The target is cell division protein ZapB from Sphingomonas.

Target sequence: MRAMMTDERLISTIERIERALVRLESRNGARSAGDPAVVEALGQLQVRYDRLAEREQRLRERATAALDRLTALIDQQKAG

Starting binder sequence: SMSLKELIKLAQKTLKASEQFNANIGKIIKALNKEADSLLKKAKGPKDKLAIYKKLAAKFKNGLKALEANSKKVKKVLSQL

Here is the predicted structure of the unmutated complex.
Amino acid sequence: MRAMMTDERLISTIERIERALVRLESRNGARSAGDPAVVEALGQLQVRYDRLAEREQRLRERATAALDRLTALIDQQKAG
Amino acid sequence: SMSLKELIKLAQKTLKASEQFNANIGKIIKALNKEADSLLKKAKGPKDKLAIYKKLAAKFKNGLKALEANSKKVKKVLSQL
Repeated sequence: MRAMMTDERLISTIERIERALVRLESRNGARSAGDPAVVEALGQLQVRYDRLAEREQRLRERATAALDRLTALIDQQKAG
Repeated sequence: SMSLKELIKLAQKTLKASEQFNANIGKIIKALNKEADSLLKKAKGPKDKLAIYKKLAAKFKNGLKALEANSKKVKKVLSQL
């Protein structure tokens, strides 16, 4: 359970990809995005990201609600 | 050196990993909510309750930090496309 909440391998993988993208951006800035296949792939990435962002927002709301409930229980126990 | 097509492939990989991460977080949140409900039914003393609540709250707080870190990195990757 702890490893899933702080999955260091997942976070490390994202960081490596981010660094690769920074290097690619400095090099690929001159490349055309006019290729129809590239334009379509970027559109598909946007749709997939929008779906991911919506799911993440729902997860964030659930975790925040649970944390708020636990905080209230903690405060009740301390006061009592 | 990476082409734009290679960058798109990496972005696709990042999204896939993030979807798996969010699914795992969802399972953890569900399990923690069930555990919290069970603790309310089984609670026998305020000291025991307090220790368990604090541990659970730390886990939810860490989960929120991980979600935020993941979201920022995904946004940065995609905004560069």

All structures here are computed rather than measured, so every effect on binding is a prediction.

Q: The starting binder is the initial working design. Neither its N24, in the first helix, nor its K59, in the second, keeps a steady contact with the target. In what direction, if any, would N24→F and K59→F together move predicted binding?

A: Downward. The variant cannot be placed on the target with confidence. Trading two polar side chains for aromatic rings may expose greasy surface with no partner to cover it, though neither substitution can be blamed alone. Both are dropped.

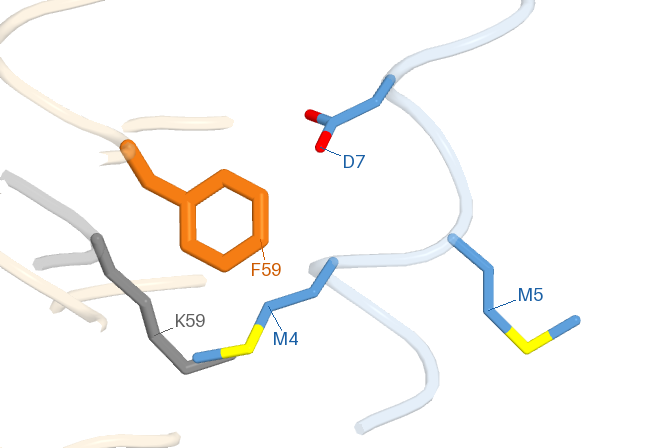
K59→F near target M4, M5 and D7, with the old side chain in gray, the new one in orange and target residues in blue. Here and below, any dashes link polar atoms that lie close in one sampled model; the description keeps to bonds found in a majority of the models.

Q: Binder F21, in the first helix, rests against target L10. Relative to the working design, is the F21→Y variant predicted to be a tighter or a looser binder?

A: Looser, and no reliable bound arrangement emerges. Tyrosine adds only a hydroxyl, but that group may be costly to bury beside a leucine side chain, which offers no hydrogen bond. F21 stays.

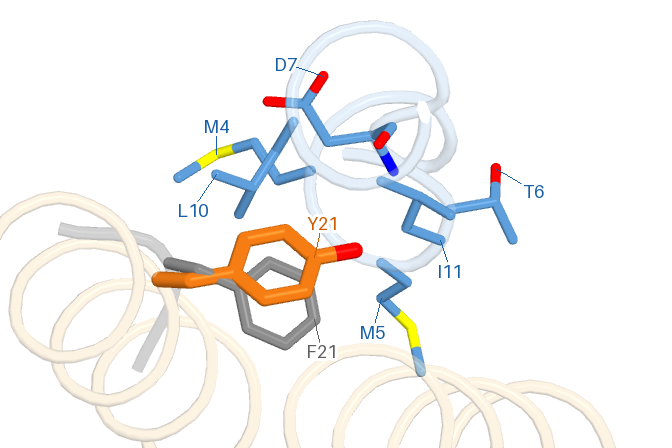
F21→Y laid onto the earlier design's pose, with target residues including D7, L10 and I11.

Q: Binder S18, in the first helix, grazes target L10, I14 and L52, while V74, in the second, sits against target Y49. What is the predicted verdict on S18→L with V74→K?

A: Strongly detrimental, leaving the binder's placement uncertain. Lysine would bring a charge into a nonpolar contact, and leucine may crowd a space that suits serine. Either could be responsible, and neither is kept.

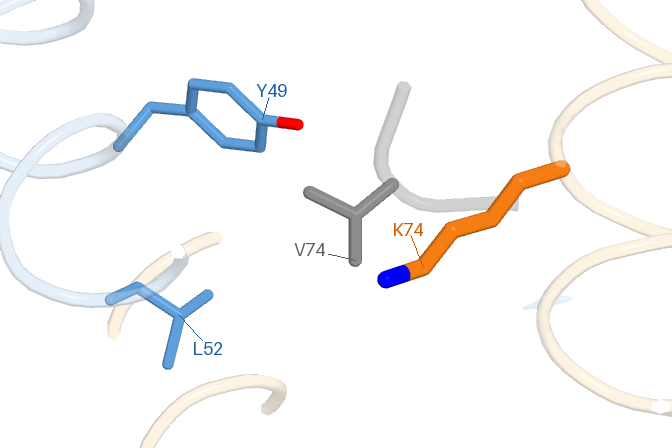
V74→K laid onto the earlier design's pose, beside target Y49 and L52.

Q: In the binder's second helix, L56 leans on target L70. Would you expect L56→Y to push affinity up or down?

A: Up, and by a large predicted margin. Yet Y56 only brushes L70. The binder shifts on the target, its V77 losing target L21 and its L81 losing target L42. The local contacts do not explain the gain, which may come from the new overall fit. Y56 enters the working design.

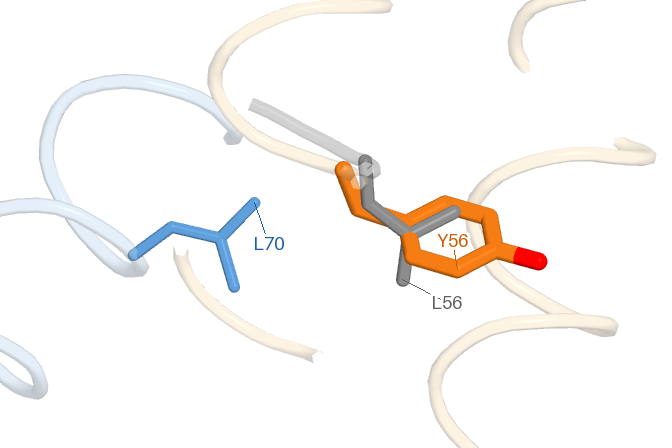
L56→Y beside target L70, with the earlier binder laid onto the new pose.

Q: Binder L50, early in the second helix, nestles against target I74 and Q77. In what direction, if any, would L50→K move modelled binding?

A: Sharply downward. The binder changes position, and K50 makes only glancing contact with target Q77 and K78. Losing the hydrophobic contact with I74 probably hurts, as may bringing two positive charges together. L50 stays.

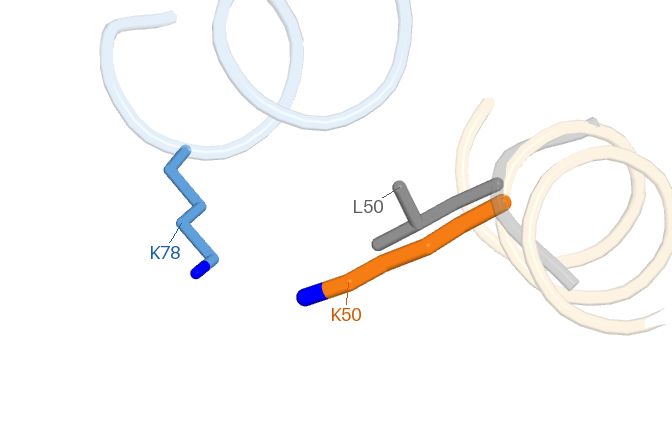
L50→K near target K78, with the earlier binder laid onto the new pose.

Q: Binder K30, in the first helix, just reaches target R62. Compared with the working design, is the K30→T design expected to bind more tightly or more loosely?

A: More tightly, the prediction says. The pose adjusts, and T30 forms a hydrogen bond with R62. A small, neutral side chain with a hydroxyl plausibly suits the arginine better than another positive charge does. T30 is carried forward.

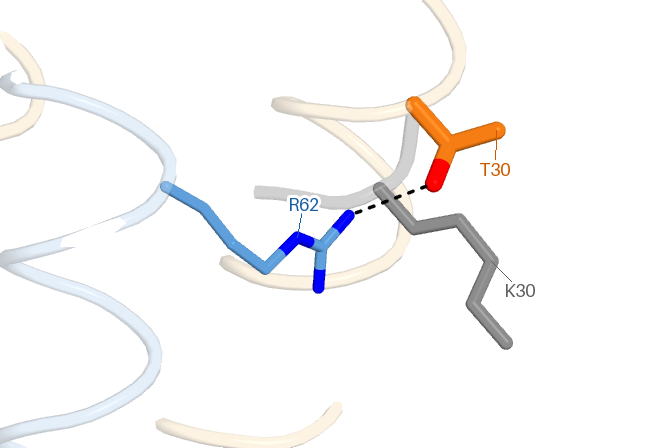
K30→T beside target R62.

Q: In the middle of the second helix, binder F60 lies across target A63, A66 and L70. What is the computed verdict on F60→M?

A: Detrimental. M60 still meets both alanines but touches target L67 in place of L70. Small alanines leave a shallow surface that a broad, rigid ring probably covers better than a flexible chain. The working design keeps F60.

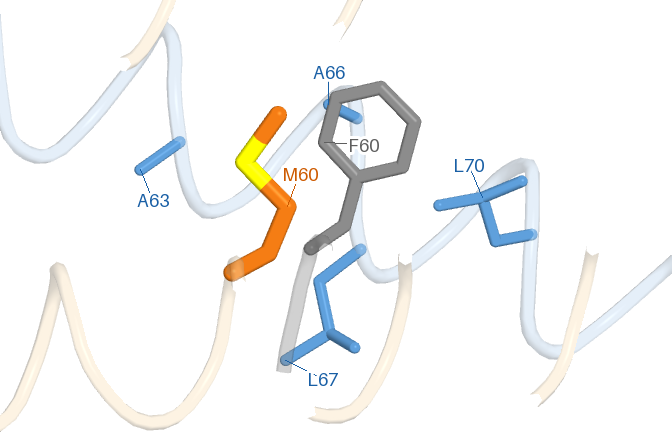
F60→M among target A63, A66, L67 and L70.

Q: One helical turn along, binder L64 fits against target R60 and A63. In your opinion, does L64→F push predicted affinity up or down?

A: Far down, and the complex no longer has a dependable structure. Both side chains are hydrophobic, so shape is the likely problem: a ring may not fit where the smaller leucine does. L64 stays.

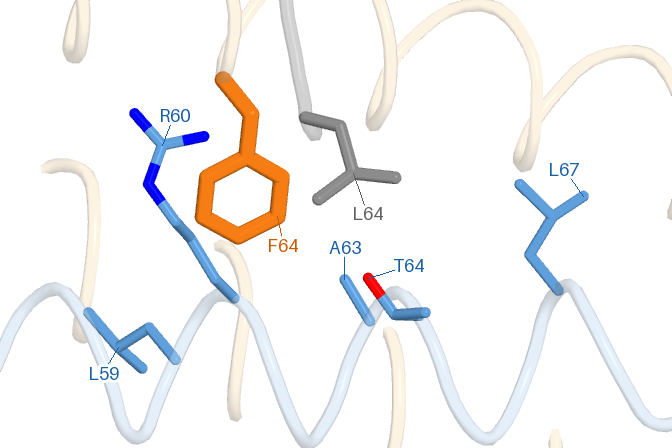
L64→F laid onto the earlier design's pose, with target L59, R60, A63, T64 and L67.

Q: Binder K47 and G63, both in the second helix, have no lasting contact with the target. In what direction, if any, would K47→A with G63→V move predicted binding?

A: Upward. Binder A47 lightly touches target Q77, and binder V63 skims target A63. Such faint contacts explain little. Replacing a flexible glycine may steady the helix, and removing a lysine may ease repulsion from a basic stretch of the target, but the effects cannot be separated. Both substitutions join the working design.

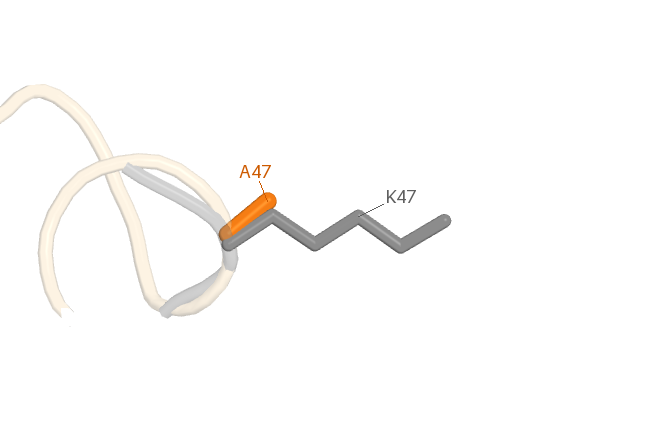
K47→A with the earlier binder laid onto the new pose and no target residue close enough to draw.

Q: Binder I29, in the first helix, contacts target L59 and R62, while K72, in the second, has no regular partner. Is a design with I29→E and K72→S modelled as tighter or looser than the working design?

A: Neither; predicted affinity is about the same. E29 keeps the L59 contact but forms no salt bridge with R62. Binder G26 loses its backbone hydrogen bond to R62, while binder E19 gains contact with target L52. These changes may roughly cancel, and the pair is not adopted.

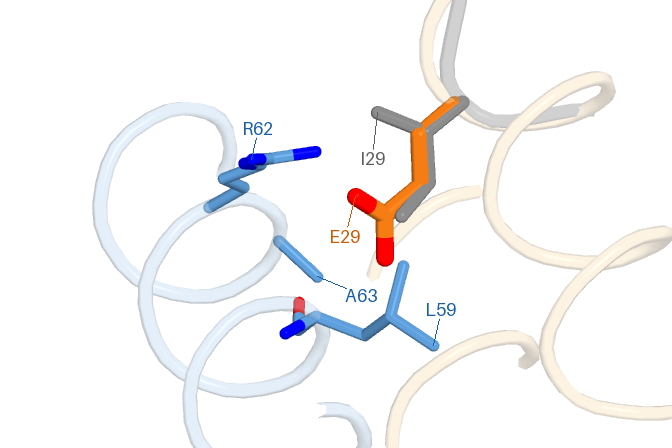
I29→E near target L59, R62 and A63, with the earlier binder laid onto the new pose.

Q: Binder E19, in the first helix, lies against target R48 and forms a salt bridge with it. S79, near the end of the second helix, makes no steady target contact. What is the predicted verdict on E19→Q with S79→R?

A: Neutral. Q19 gives up the salt bridge and only grazes target L52 and R55, while R79 settles against target I14. Either the bridge is worth little, as is common for exposed ones, or the new contact offsets its loss. The working design is unchanged.

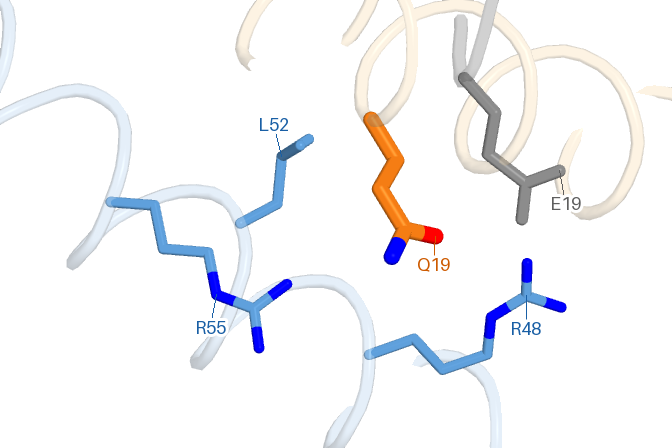
E19→Q with target R48, L52 and R55.

Q: Binder S79 therefore still has no steady partner on the target. Do you think S79→A alone pushes modelled affinity up or down?

A: Neither direction, it seems. A79 is just as unengaged, and although binder L81 regains contact with target L42, no clear benefit follows. Position 79 appears tolerant, and its serine is retained.

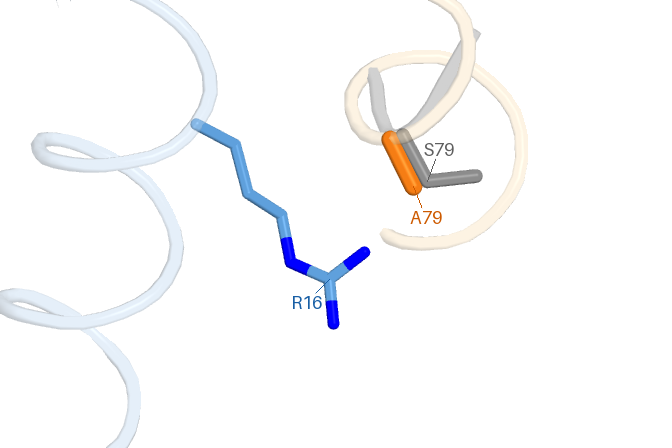
S79→A near target R16, with the earlier binder laid onto the new pose.

Q: Late in the second helix, binder K75 makes slight contact with target Y49. In what direction, if any, would K75→I move computed binding?

A: No direction; it stays about level. I75 rests on target T13, away from the main binding surface, and a peripheral contact like this probably adds little. K75 remains.

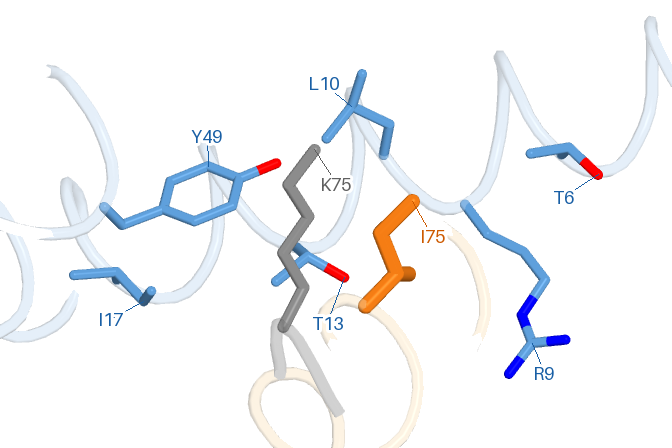
K75→I with target residues including L10, T13, I17 and Y49.

Q: Binder E68, in the second helix, forms a salt bridge with target R60. Relative to the working design, is the E68→V design a tighter or a looser binder?

A: Neither; their predicted affinities roughly match. V68 cannot pair with the charge and scarcely reaches R60. The bridge may do little more than repay the cost of drawing two charged groups away from water. The substitution is set aside.

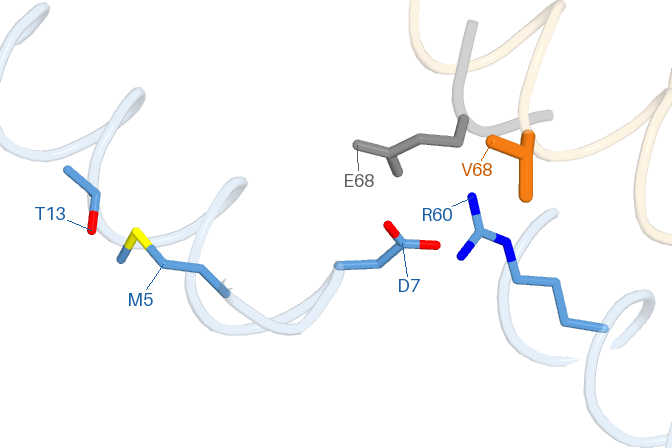
E68→V with target M5, D7, T13 and R60.

Q: At the start of the second helix, binder P46 makes a backbone hydrogen bond to target Q77. What is the modelled verdict on P46→Y?

A: Strongly detrimental, with no trustworthy placement of the binder. Proline restricts the backbone and often suits the first turn of a helix, so it may set the geometry at this end. The bulk of tyrosine could also interfere. P46 stays.

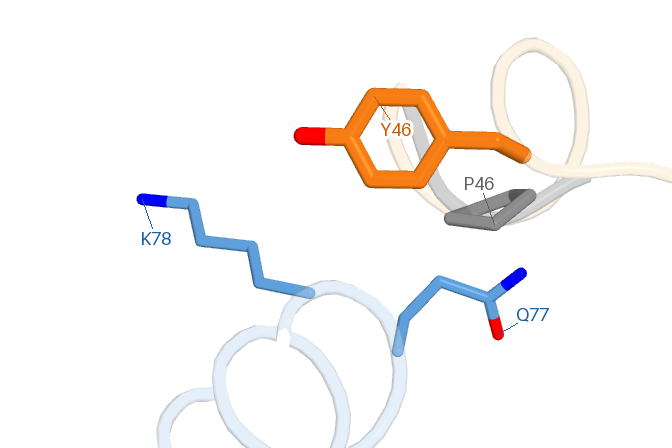
P46→Y beside target Q77 and K78.

Q: Binder Y53, in the second helix, spans target L70, L73 and I74. Would you say Y53→L pushes predicted affinity up or down?

A: Neither, apparently. L53 holds on to L73 and I74 but not L70. Elsewhere, binder P46 loses its hydrogen bond to target Q77, binder K54 leaves target I74, and binder I29 picks up target A63. Leucine seems to supply enough hydrophobic surface for this patch, but Y53 is retained.

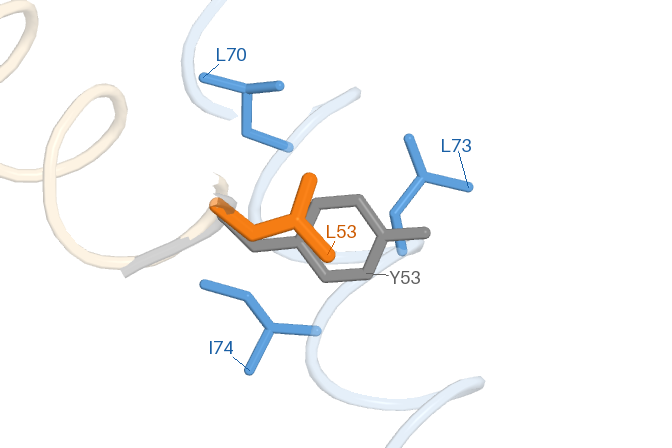
Y53→L against target L70, L73 and I74, with the earlier binder laid onto the new pose.

Q: Binder K65, in the second helix, has no consistent contact with the target. In what direction, if any, would the charge reversal K65→E move predicted binding?

A: It essentially stays put. E65 finds no steady partner either, which suggests that this position faces solvent and accepts either charge. The working design keeps K65.

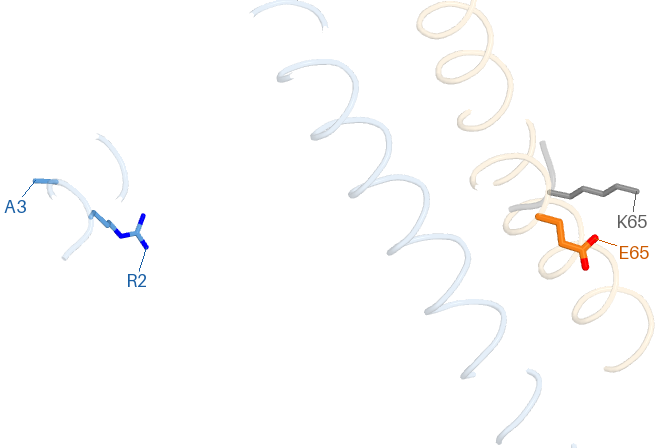
K65→E near target R2 and A3.

Q: Early in the first helix, binder I8 tucks against target A41, L42 and L45. Is the I8→M design expected to be tighter or looser than the working design?

A: Neither; computed affinity is much the same. M8 touches A41 and L42 but loses L45, so a different nonpolar side chain of similar size appears adequate here. I8 stays.

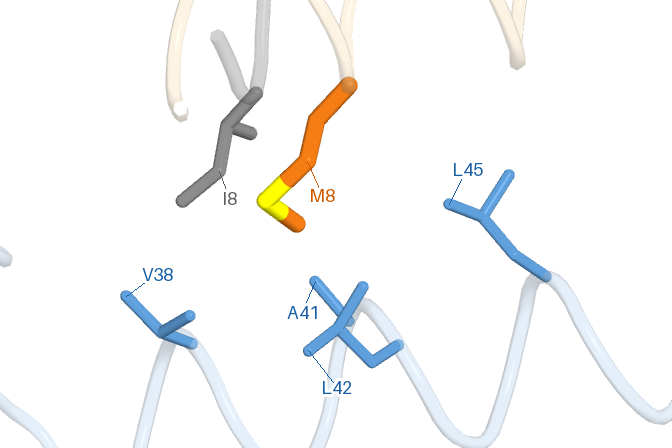
I8→M among target V38, A41, L42 and L45.

The best design of the series carries K30→T, K47→A, L56→Y and G63→V, and is predicted to bind far better than the starting binder, with a confidently modelled interface.

Its sequence: SMSLKELIKLAQKTLKASEQFNANIGKIITALNKEADSLLKKAKGPADKLAIYKKYAAKFKNVLKALEANSKKVKKVLSQL

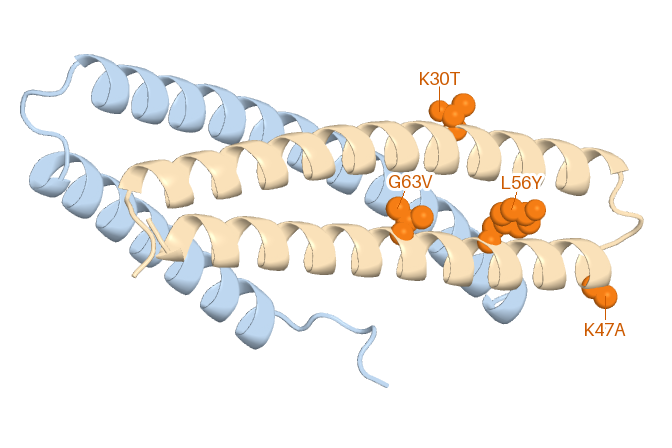
The whole final complex, with the target in pale blue, the binder in pale orange and the side chains that differ from the start as orange spheres.

The predictions favor a binder whose two helices lay a long, mostly hydrophobic face along the target from V38 to Q77. In the first helix, binder L4, I8, A11 and L15 cover the target from V38 to Y49, and I25 and I29 meet target L59. In the second, binder L50, Y53, A57, F60, L64 and L67 follow the target from Q77 back to L59, while V74 and L78 meet target Y49.

Within that face, the predictions prefer leucine to lysine at binder position 50, phenylalanine to methionine at 60, and leucine to phenylalanine at 64, whereas position 53 accepts leucine and position 8 methionine. Around it, they favor proline at 46, a neutral hydrogen-bonding threonine at 30 opposite target R62, and A47 together with V63. They strongly favor tyrosine at 56, although it hardly touches the target. The salt bridges from binder E19 and E68 appear dispensable, and positions 65, 75 and 79 tolerate the substitutions tried.

The changes to avoid, on these predictions, are positive charge facing target R62 or K78, aromatic bulk at binder positions 46 and 64, and loss of the ring at 60. Judged in the starting binder only, F21→Y is also disfavored, as are the pairs N24→F with K59→F and S18→L with V74→K.